Interviewer: The target is an AbrB/MazE/SpoVT family DNA-binding domain-containing protein from Bacillota.

Target sequence: MINPPGKFAAMVKIGEKGQIVIPKEARELLGVGPGDTVLVLCDREQGLAIPSPERTAAIYEAIFGAGRGEEE

Starting minibinder: SEDEEEELLKIGALVREIKKKFKKGGDDPEGRKEIRKLIKKAKKLIKKELKKSDENKIKIALRILKGMLDKVEKKIDELEQ

The predicted pose of the binder on its target:
């Protein structure tokens, strides 16, 4: 078994429209499924990250709450 | 961790305050002085958290917040030319 418990790695292909299929094992580890919304973070140095649902609310509020400051 | 998330929320709130103050008072030299002080404080907090964190999602969020501060600072610099 290549993956330690609670860990997962796979190669996925980017489709013609920029889409990726999140592997089933990854979806099960995160507890996400069809219709769910995920936060996608990207930075040139750090790469791409999708936080677990438990961590998303704080990260989302920090970033998008900060952005709303000029609307007030 | 919970500690990292709480600090990230605190920094986000400070960036939000900075952007709000810039919209309301960026035309006033005293307002810009206060905003620069807040930007310096926020950047120090971001730098501290970047050294502590080893989680990519936290690091990316911190860098996004720093970018928002850099944008406000650039606008202030342009107003004071």
């Amino acid at each position: 078994m290549i993956n330690p418990p609670g860990k997962f790695a796979a190669m996925v292909k980017i489709g013609e429209k920029g889409q990726i299929v999140i592997p089933k094992e990854a979806r099960e580890l995160l507890g996400v499924g069809p219709g769910d919304t995920v936060l996608v973070l990207c930075d040139r140095e750090q790469g791409l990250a999708i936080p677990s649902p438990e961590r998303t609310a704080a990260i989302y509020e920090a970033i998008f709450g900060a952005g709303r400051g000029e609307e007030e | 961790s919970e500690d990292e998330e709480e600090e990230l929320l605190k920094i986000g709130a400070l960036v939000r305050e900075i952007k709000k103050k810039f919209k309301k008072g960026g035309d006033d030299p005293e307002g810009r002085k206060e905003i620069r002080k807040l930007i310096k404080k926020a950047k120090k907090l971001i730098k501290k958290e970047l050294k502590k964190s080893d989680e990519n999602k936290i690091k990316i969020a911190l860098r996004i917040l720093k970018g928002m501060l850099d944008k406000v600072e650039k606008k202030i610099d342009e107003l004071e030319q």

Designer: Every structure and outcome here is computed, from predictions of the binding interface, rather than measured.

Interviewer: In the binder's first helix, Gly12 grazes the target's Ala62 and Ala66. Is Gly12 to Glu deleterious to binding?

Designer: Yes, severely, by prediction. The candidate cannot be placed on the target with confidence. Glycine probably lets the helices approach closely, leaving no room for a charged side chain. The starting design remains our template.

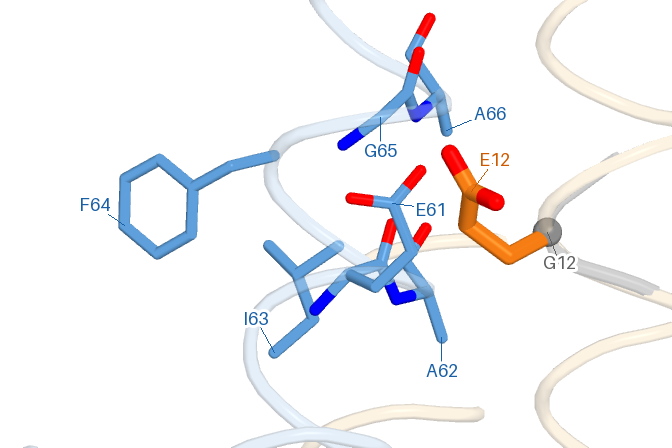
Gly12 to Glu, overlaid on the earlier pose near target residues Glu61 to Ala66, with the old side chain gray, the new one orange and the target blue. In every panel, a dashed line is a polar contact in that particular model; a bond that most other predictions lack is treated as absent in the text.

Interviewer: The binder's Lys19 lies against the target's Gly69 and forms a salt bridge with Glu70. How should Lys19 to Leu rank against the template?

Designer: Above it in predicted binding, so it becomes the template. Leucine touches both residues without the salt bridge, and the binder's Arg16 loses its bridge to Glu61. Nonpolar cover seems to matter more here than charge pairing.

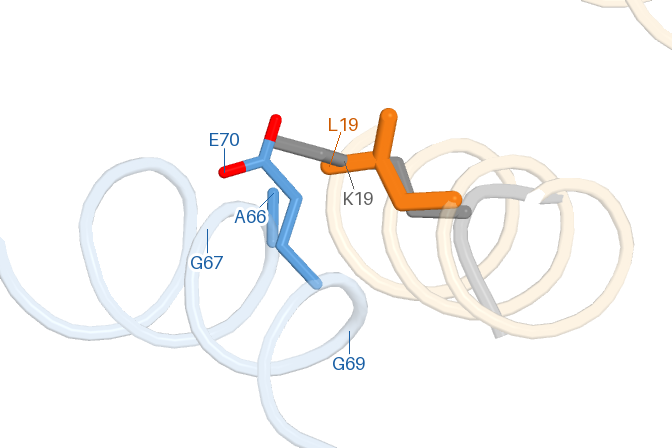
Lys19 to Leu, with the target's Ala66, Gly67, Gly69 and Glu70.

Interviewer: Next come Glu2 to Ser, Glu5 to Asp and Leu65 to Asn together. Glu2 has no steady contact, Glu5 meets the target's Arg55 and Ala58, and Leu65, in the third helix, brushes Ala62, Ile63 and Ala66. Where does this candidate stand?

Designer: Far behind in the predictions. Asp5 keeps a salt bridge to Arg55 but loses Ala58, while Asn65 hydrogen-bonds to the target's Ala62 backbone. Putting a polar group in a nonpolar patch may be costly, but no mutation can be singled out.

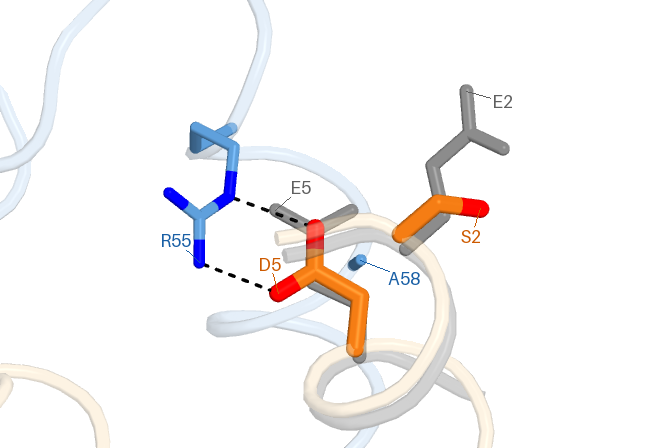
Glu5 to Asp and Glu2 to Ser, with the target's Arg55 and Ala58.

Interviewer: Ala61, in the binder's third helix, rests on the target's Ile63. Does Ala61 to Ile harm binding?

Designer: Yes, the predicted loss is large, and no reliable bound arrangement emerges. The space probably fits a methyl group and little more.

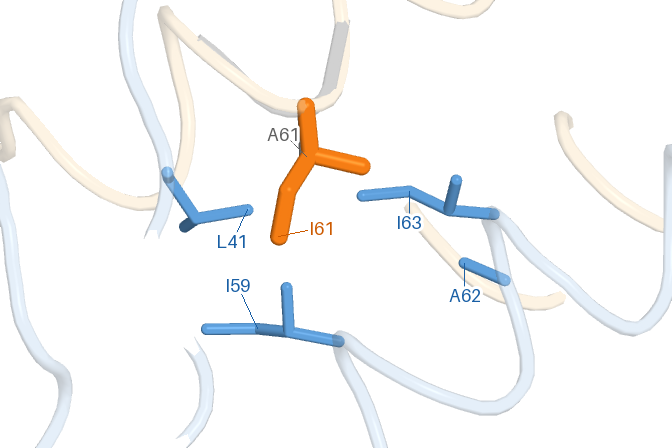
Ala61 to Ile, overlaid on the earlier pose, with the target's Leu41, Ile59, Ala62 and Ile63.

Interviewer: The binder's Lys57 touches the target's Pro51, Ile59 and similarly charged Arg55. How does Lys57 to Ala rank?

Designer: Above the template in modelled binding, and it is carried forward. Alanine touches only Pro51, while the binder's Glu55 settles closer against the target's Arg55. Removing both bulk and charge repulsion plausibly helps.

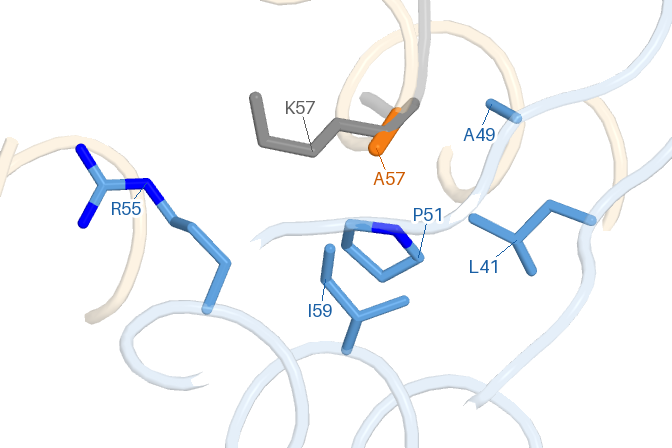
Lys57 to Ala, with the target's Leu41, Ala49, Pro51, Arg55 and Ile59.

Interviewer: Consider Glu5 to Ile, Lys20 to Gln and Lys23 to Arg. Glu5 pairs with the target's Arg55, Lys20 touches Gly69 and Glu72, and Lys23 hydrogen-bonds to Glu70's backbone. Where does that combination stand?

Designer: Level in the predictions, so the template stays. Ile5 touches the target's Arg55 and Ala58 without a salt bridge, Gln20 preserves lysine's contacts, and Arg23 shifts onto Glu71 and Glu72. The effects may be small or may cancel.

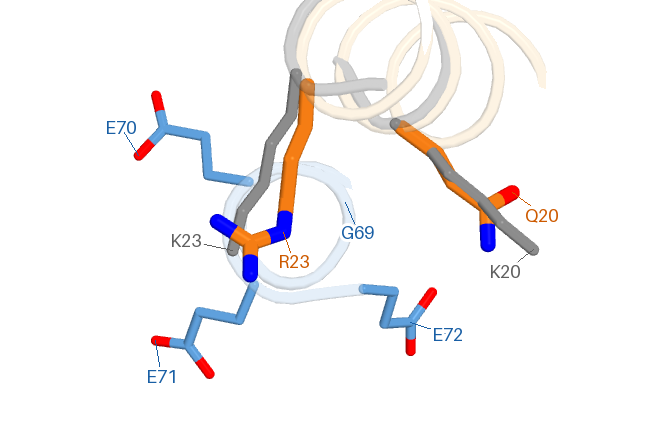
Lys23 to Arg and Lys20 to Gln, with the target's Gly69, Glu70, Glu71 and Glu72.

Interviewer: Now take Lys23 to Arg with Lys24 to Arg and Lys59 to Ser. Of these lysines, only Lys23 has a steady contact, with the target's Glu70. Is the set deleterious?

Designer: No, it is predicted to be advantageous and becomes the template. Arg23 lies along the target's Glu71 and Glu72, Arg24 hydrogen-bonds to Glu72's backbone, and Ser59 skims Gln46. Arginines may suit this acidic end, though the gain belongs to the set.

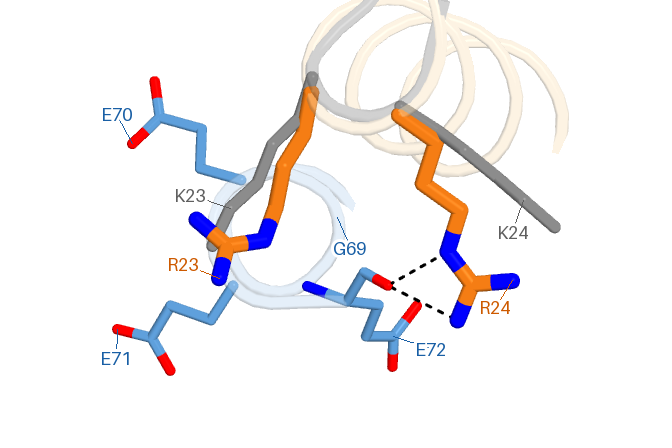
Lys23 to Arg and Lys24 to Arg, with the target's Gly69, Glu70, Glu71 and Glu72.

Interviewer: The binder's Met68 sits against the target's Ile63. How should Met68 to Phe rank?

Designer: Level in computed binding, and it is not kept. The ring also reaches the target's Ala66 and Gly67, and the binder's Lys71 pairs with Glu70. These extra contacts don't explain the unchanged result.

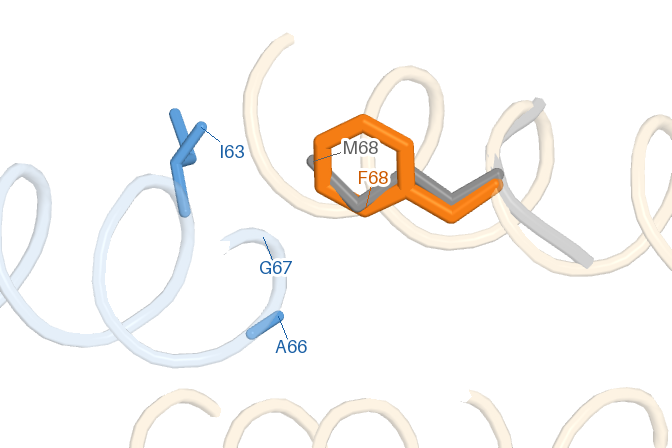
Met68 to Phe, with the target's Ile63, Ala66 and Gly67.

Interviewer: Where does Glu5 to Ile stand alone, given glutamate's salt bridge to the target's Arg55 and contact with Ala58?

Designer: Level again by prediction, so Glu5 stays. Isoleucine touches both, and the binder's Leu9 gains contact with Ala62. Nonpolar contact may make up for the lost bridge.

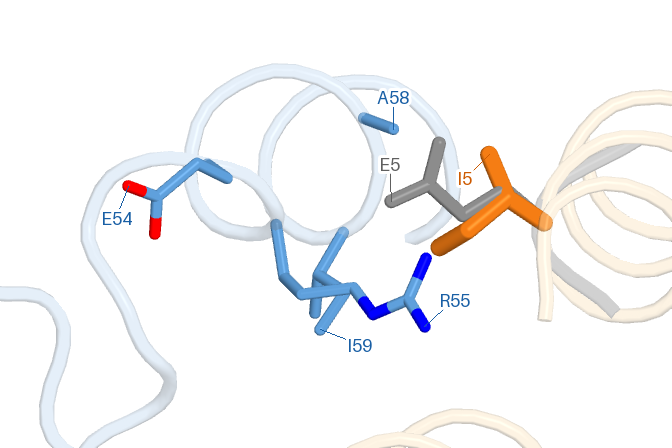
Glu5 to Ile, with the target's Glu54, Arg55, Ala58 and Ile59.

Interviewer: Asn56 begins the binder's third helix, only just reaching the target's Gln46, Leu48 and Ala49. Does Asn56 to Leu hurt?

Designer: No, it improves predicted binding and joins the template. Leucine nestles against Gln46 and Ala49, and the binder's Arg63 gains a hydrogen bond to Gln46. A nonpolar side chain probably covers this strand surface better.

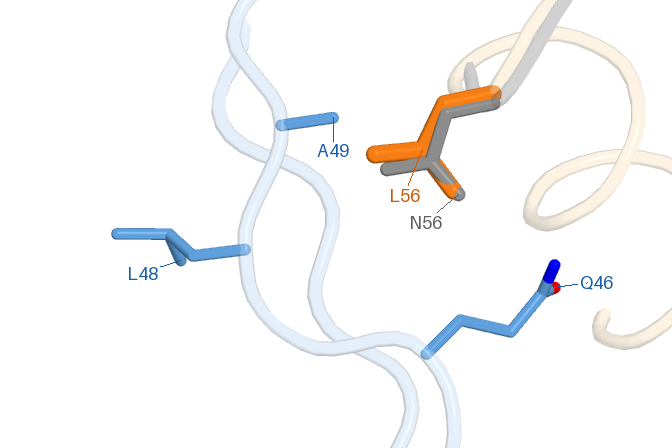
Asn56 to Leu, with the target's Gln46, Leu48 and Ala49.

Interviewer: Back at the binder's Ala61, against the target's Ile63, how does Ala61 to Leu rank?

Designer: Far below the template in the predictions. Leucine adds contacts with the target's Ile59 and Ala62, but the binder's Leu8 loses those same partners. As with isoleucine, bulk seems to disturb a close fit.

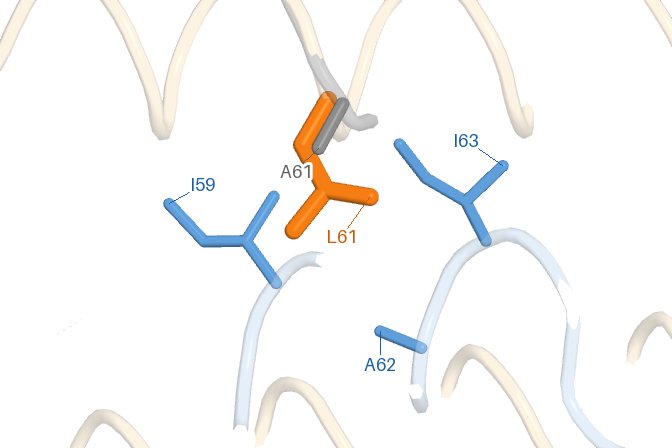
Ala61 to Leu, with the target's Ile59, Ala62 and Ile63.

Interviewer: The binder's Leu19, Lys20 and Arg23 together cover the target from Gly69 to Glu72. Where do Leu19 to Phe, Lys20 to Glu and Arg23 to Glu leave the candidate?

Designer: Behind in expected binding. Phe19 spreads onto the target's Ala66 and Gly67, but both new glutamates lose Glu72, and Arg16 and Arg24 lose their bonds to it. Repulsion between acids is plausible, though the mutations are not separated here.

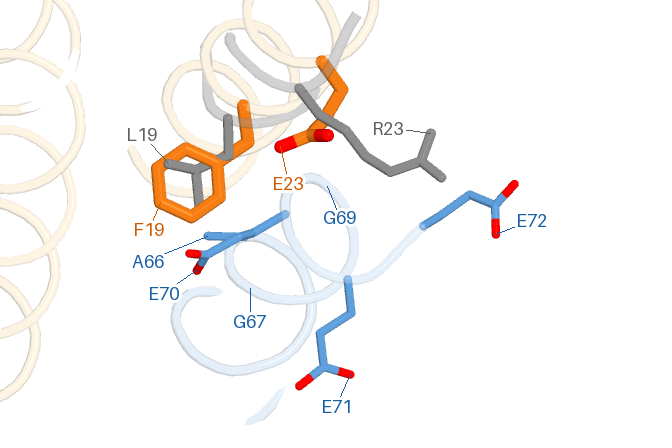
Leu19 to Phe and Arg23 to Glu, with the target's Ala66, Gly67 and Gly69 to Glu72.

Interviewer: The binder's Leu65 lightly contacts the target's Ala62, Ile63 and Ala66. Is Leu65 to Ile deleterious?

Designer: No, it is predicted to be neutral, and leucine stays. Isoleucine sits more firmly on Ala62 and Ile63, and the binder's Met68 reaches Ala66 and Gly67. Either nonpolar shape apparently serves.

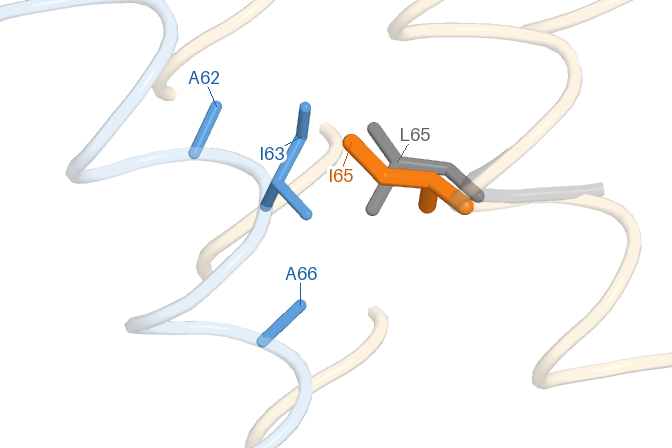
Leu65 to Ile, with the target's Ala62, Ile63 and Ala66.

Interviewer: The binder's Ala57 touches the target's Pro51. How should Ala57 to Met rank?

Designer: Below the template in modelled binding. Methionine adds the target's Leu41, Ala49 and Ile50, but the binder's Leu56 loses Ala49 and Arg63 loses its hydrogen bond to Gln46. With lysine also trailing alanine, this site appears to prefer something small.

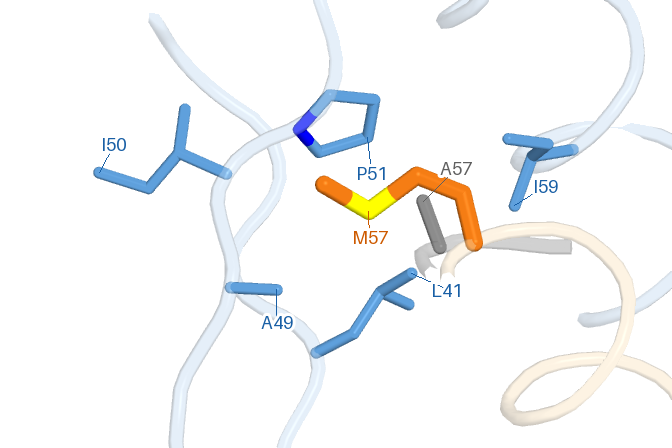
Ala57 to Met, with the target's Leu41, Ala49, Ile50, Pro51 and Ile59.

Interviewer: The binder's Arg23 bonds to the target's Glu70 backbone and lies along Glu71 and Glu72. Where does Arg23 to Glu stand by itself?

Designer: Far behind, by prediction. Glu23 makes no lasting contact, and the binder's Leu19 loses Gly69 and Glu70. Glutamate cannot donate that hydrogen bond and probably repels the acidic end. Why the earlier combination containing it suffers less is unclear.

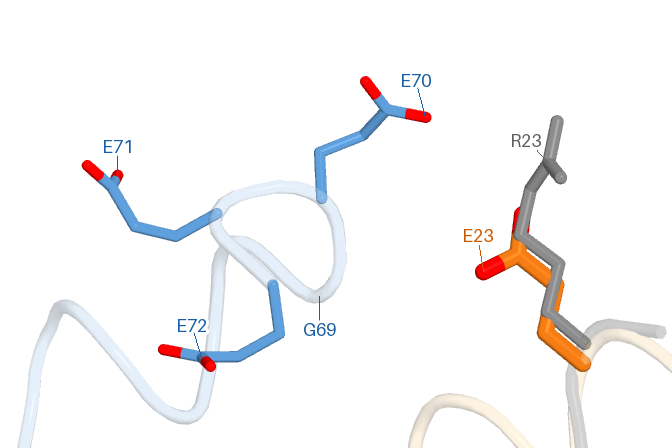
Arg23 to Glu, with the target's Gly69, Glu70, Glu71 and Glu72.

Interviewer: The binder's Arg24 hydrogen-bonds to the target's Glu72 backbone. Is Arg24 to His harmful?

Designer: No, it is computed to be neutral, so arginine stays. Histidine keeps the bond and leans against Glu72, suggesting that a full positive charge is unnecessary here.

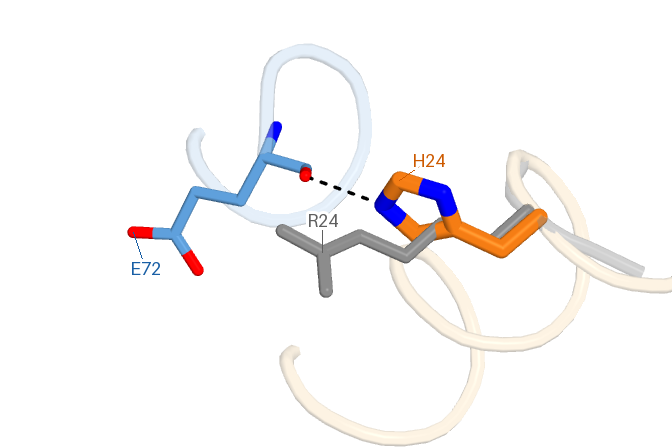
Arg24 to His, with the target's Glu72.

Interviewer: And how does Arg23 to Lys rank, given arginine's contacts with the target's Glu70, Glu71 and Glu72?

Designer: Level in predicted binding, leaving the template unchanged. Lysine keeps only the bond to Glu70's backbone, so a positively charged hydrogen-bond donor seems to be enough.

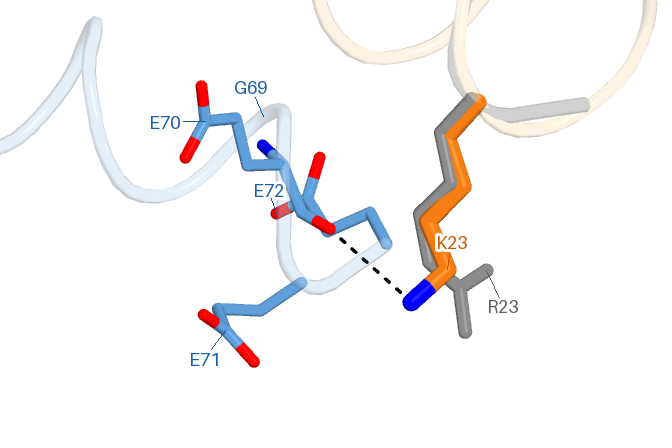
Arg23 to Lys, with the target's Gly69, Glu70, Glu71 and Glu72.

Interviewer: Which design comes out best overall?

Designer: The template carrying Lys19 to Leu, Lys23 to Arg, Lys24 to Arg, Asn56 to Leu, Lys57 to Ala and Lys59 to Ser. Its interface is confidently modelled, and its predicted binding is far better than the starting design's.

Final sequence: SEDEEEELLKIGALVREILKKFRRGGDDPEGRKEIRKLIKKAKKLIKKELKKSDELAISIALRILKGMLDKVEKKIDELEQ

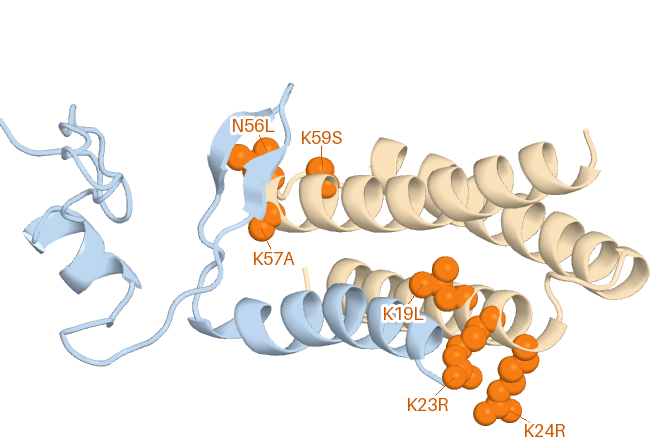
The whole final complex, with the target pale blue, the binder pale orange and side chains that differ from the start as orange spheres.

Interviewer: What does this target want from a binder?

Designer: The predictions favor a close, nonpolar fit against the target's Ile59, Ala62, Ile63 and Ala66, supplied by the binder's Leu8, Val15, Ile64 and Met68, with small residues at binder positions 12, 57 and 61. They favor leucine at 56, against the target's Gln46 and Ala49, and at 19, against Gly69 and Glu70. Facing the target's acidic end, binder position 23 does well with arginine or lysine, and 24 with arginine or histidine. Positions 5, 65 and 68 accept the nonpolar alternatives tried.

The things to avoid are glutamate at binder positions 12 and 23, and bulk at 57 and 61, where a larger side chain can gain contacts while costing its neighbors theirs.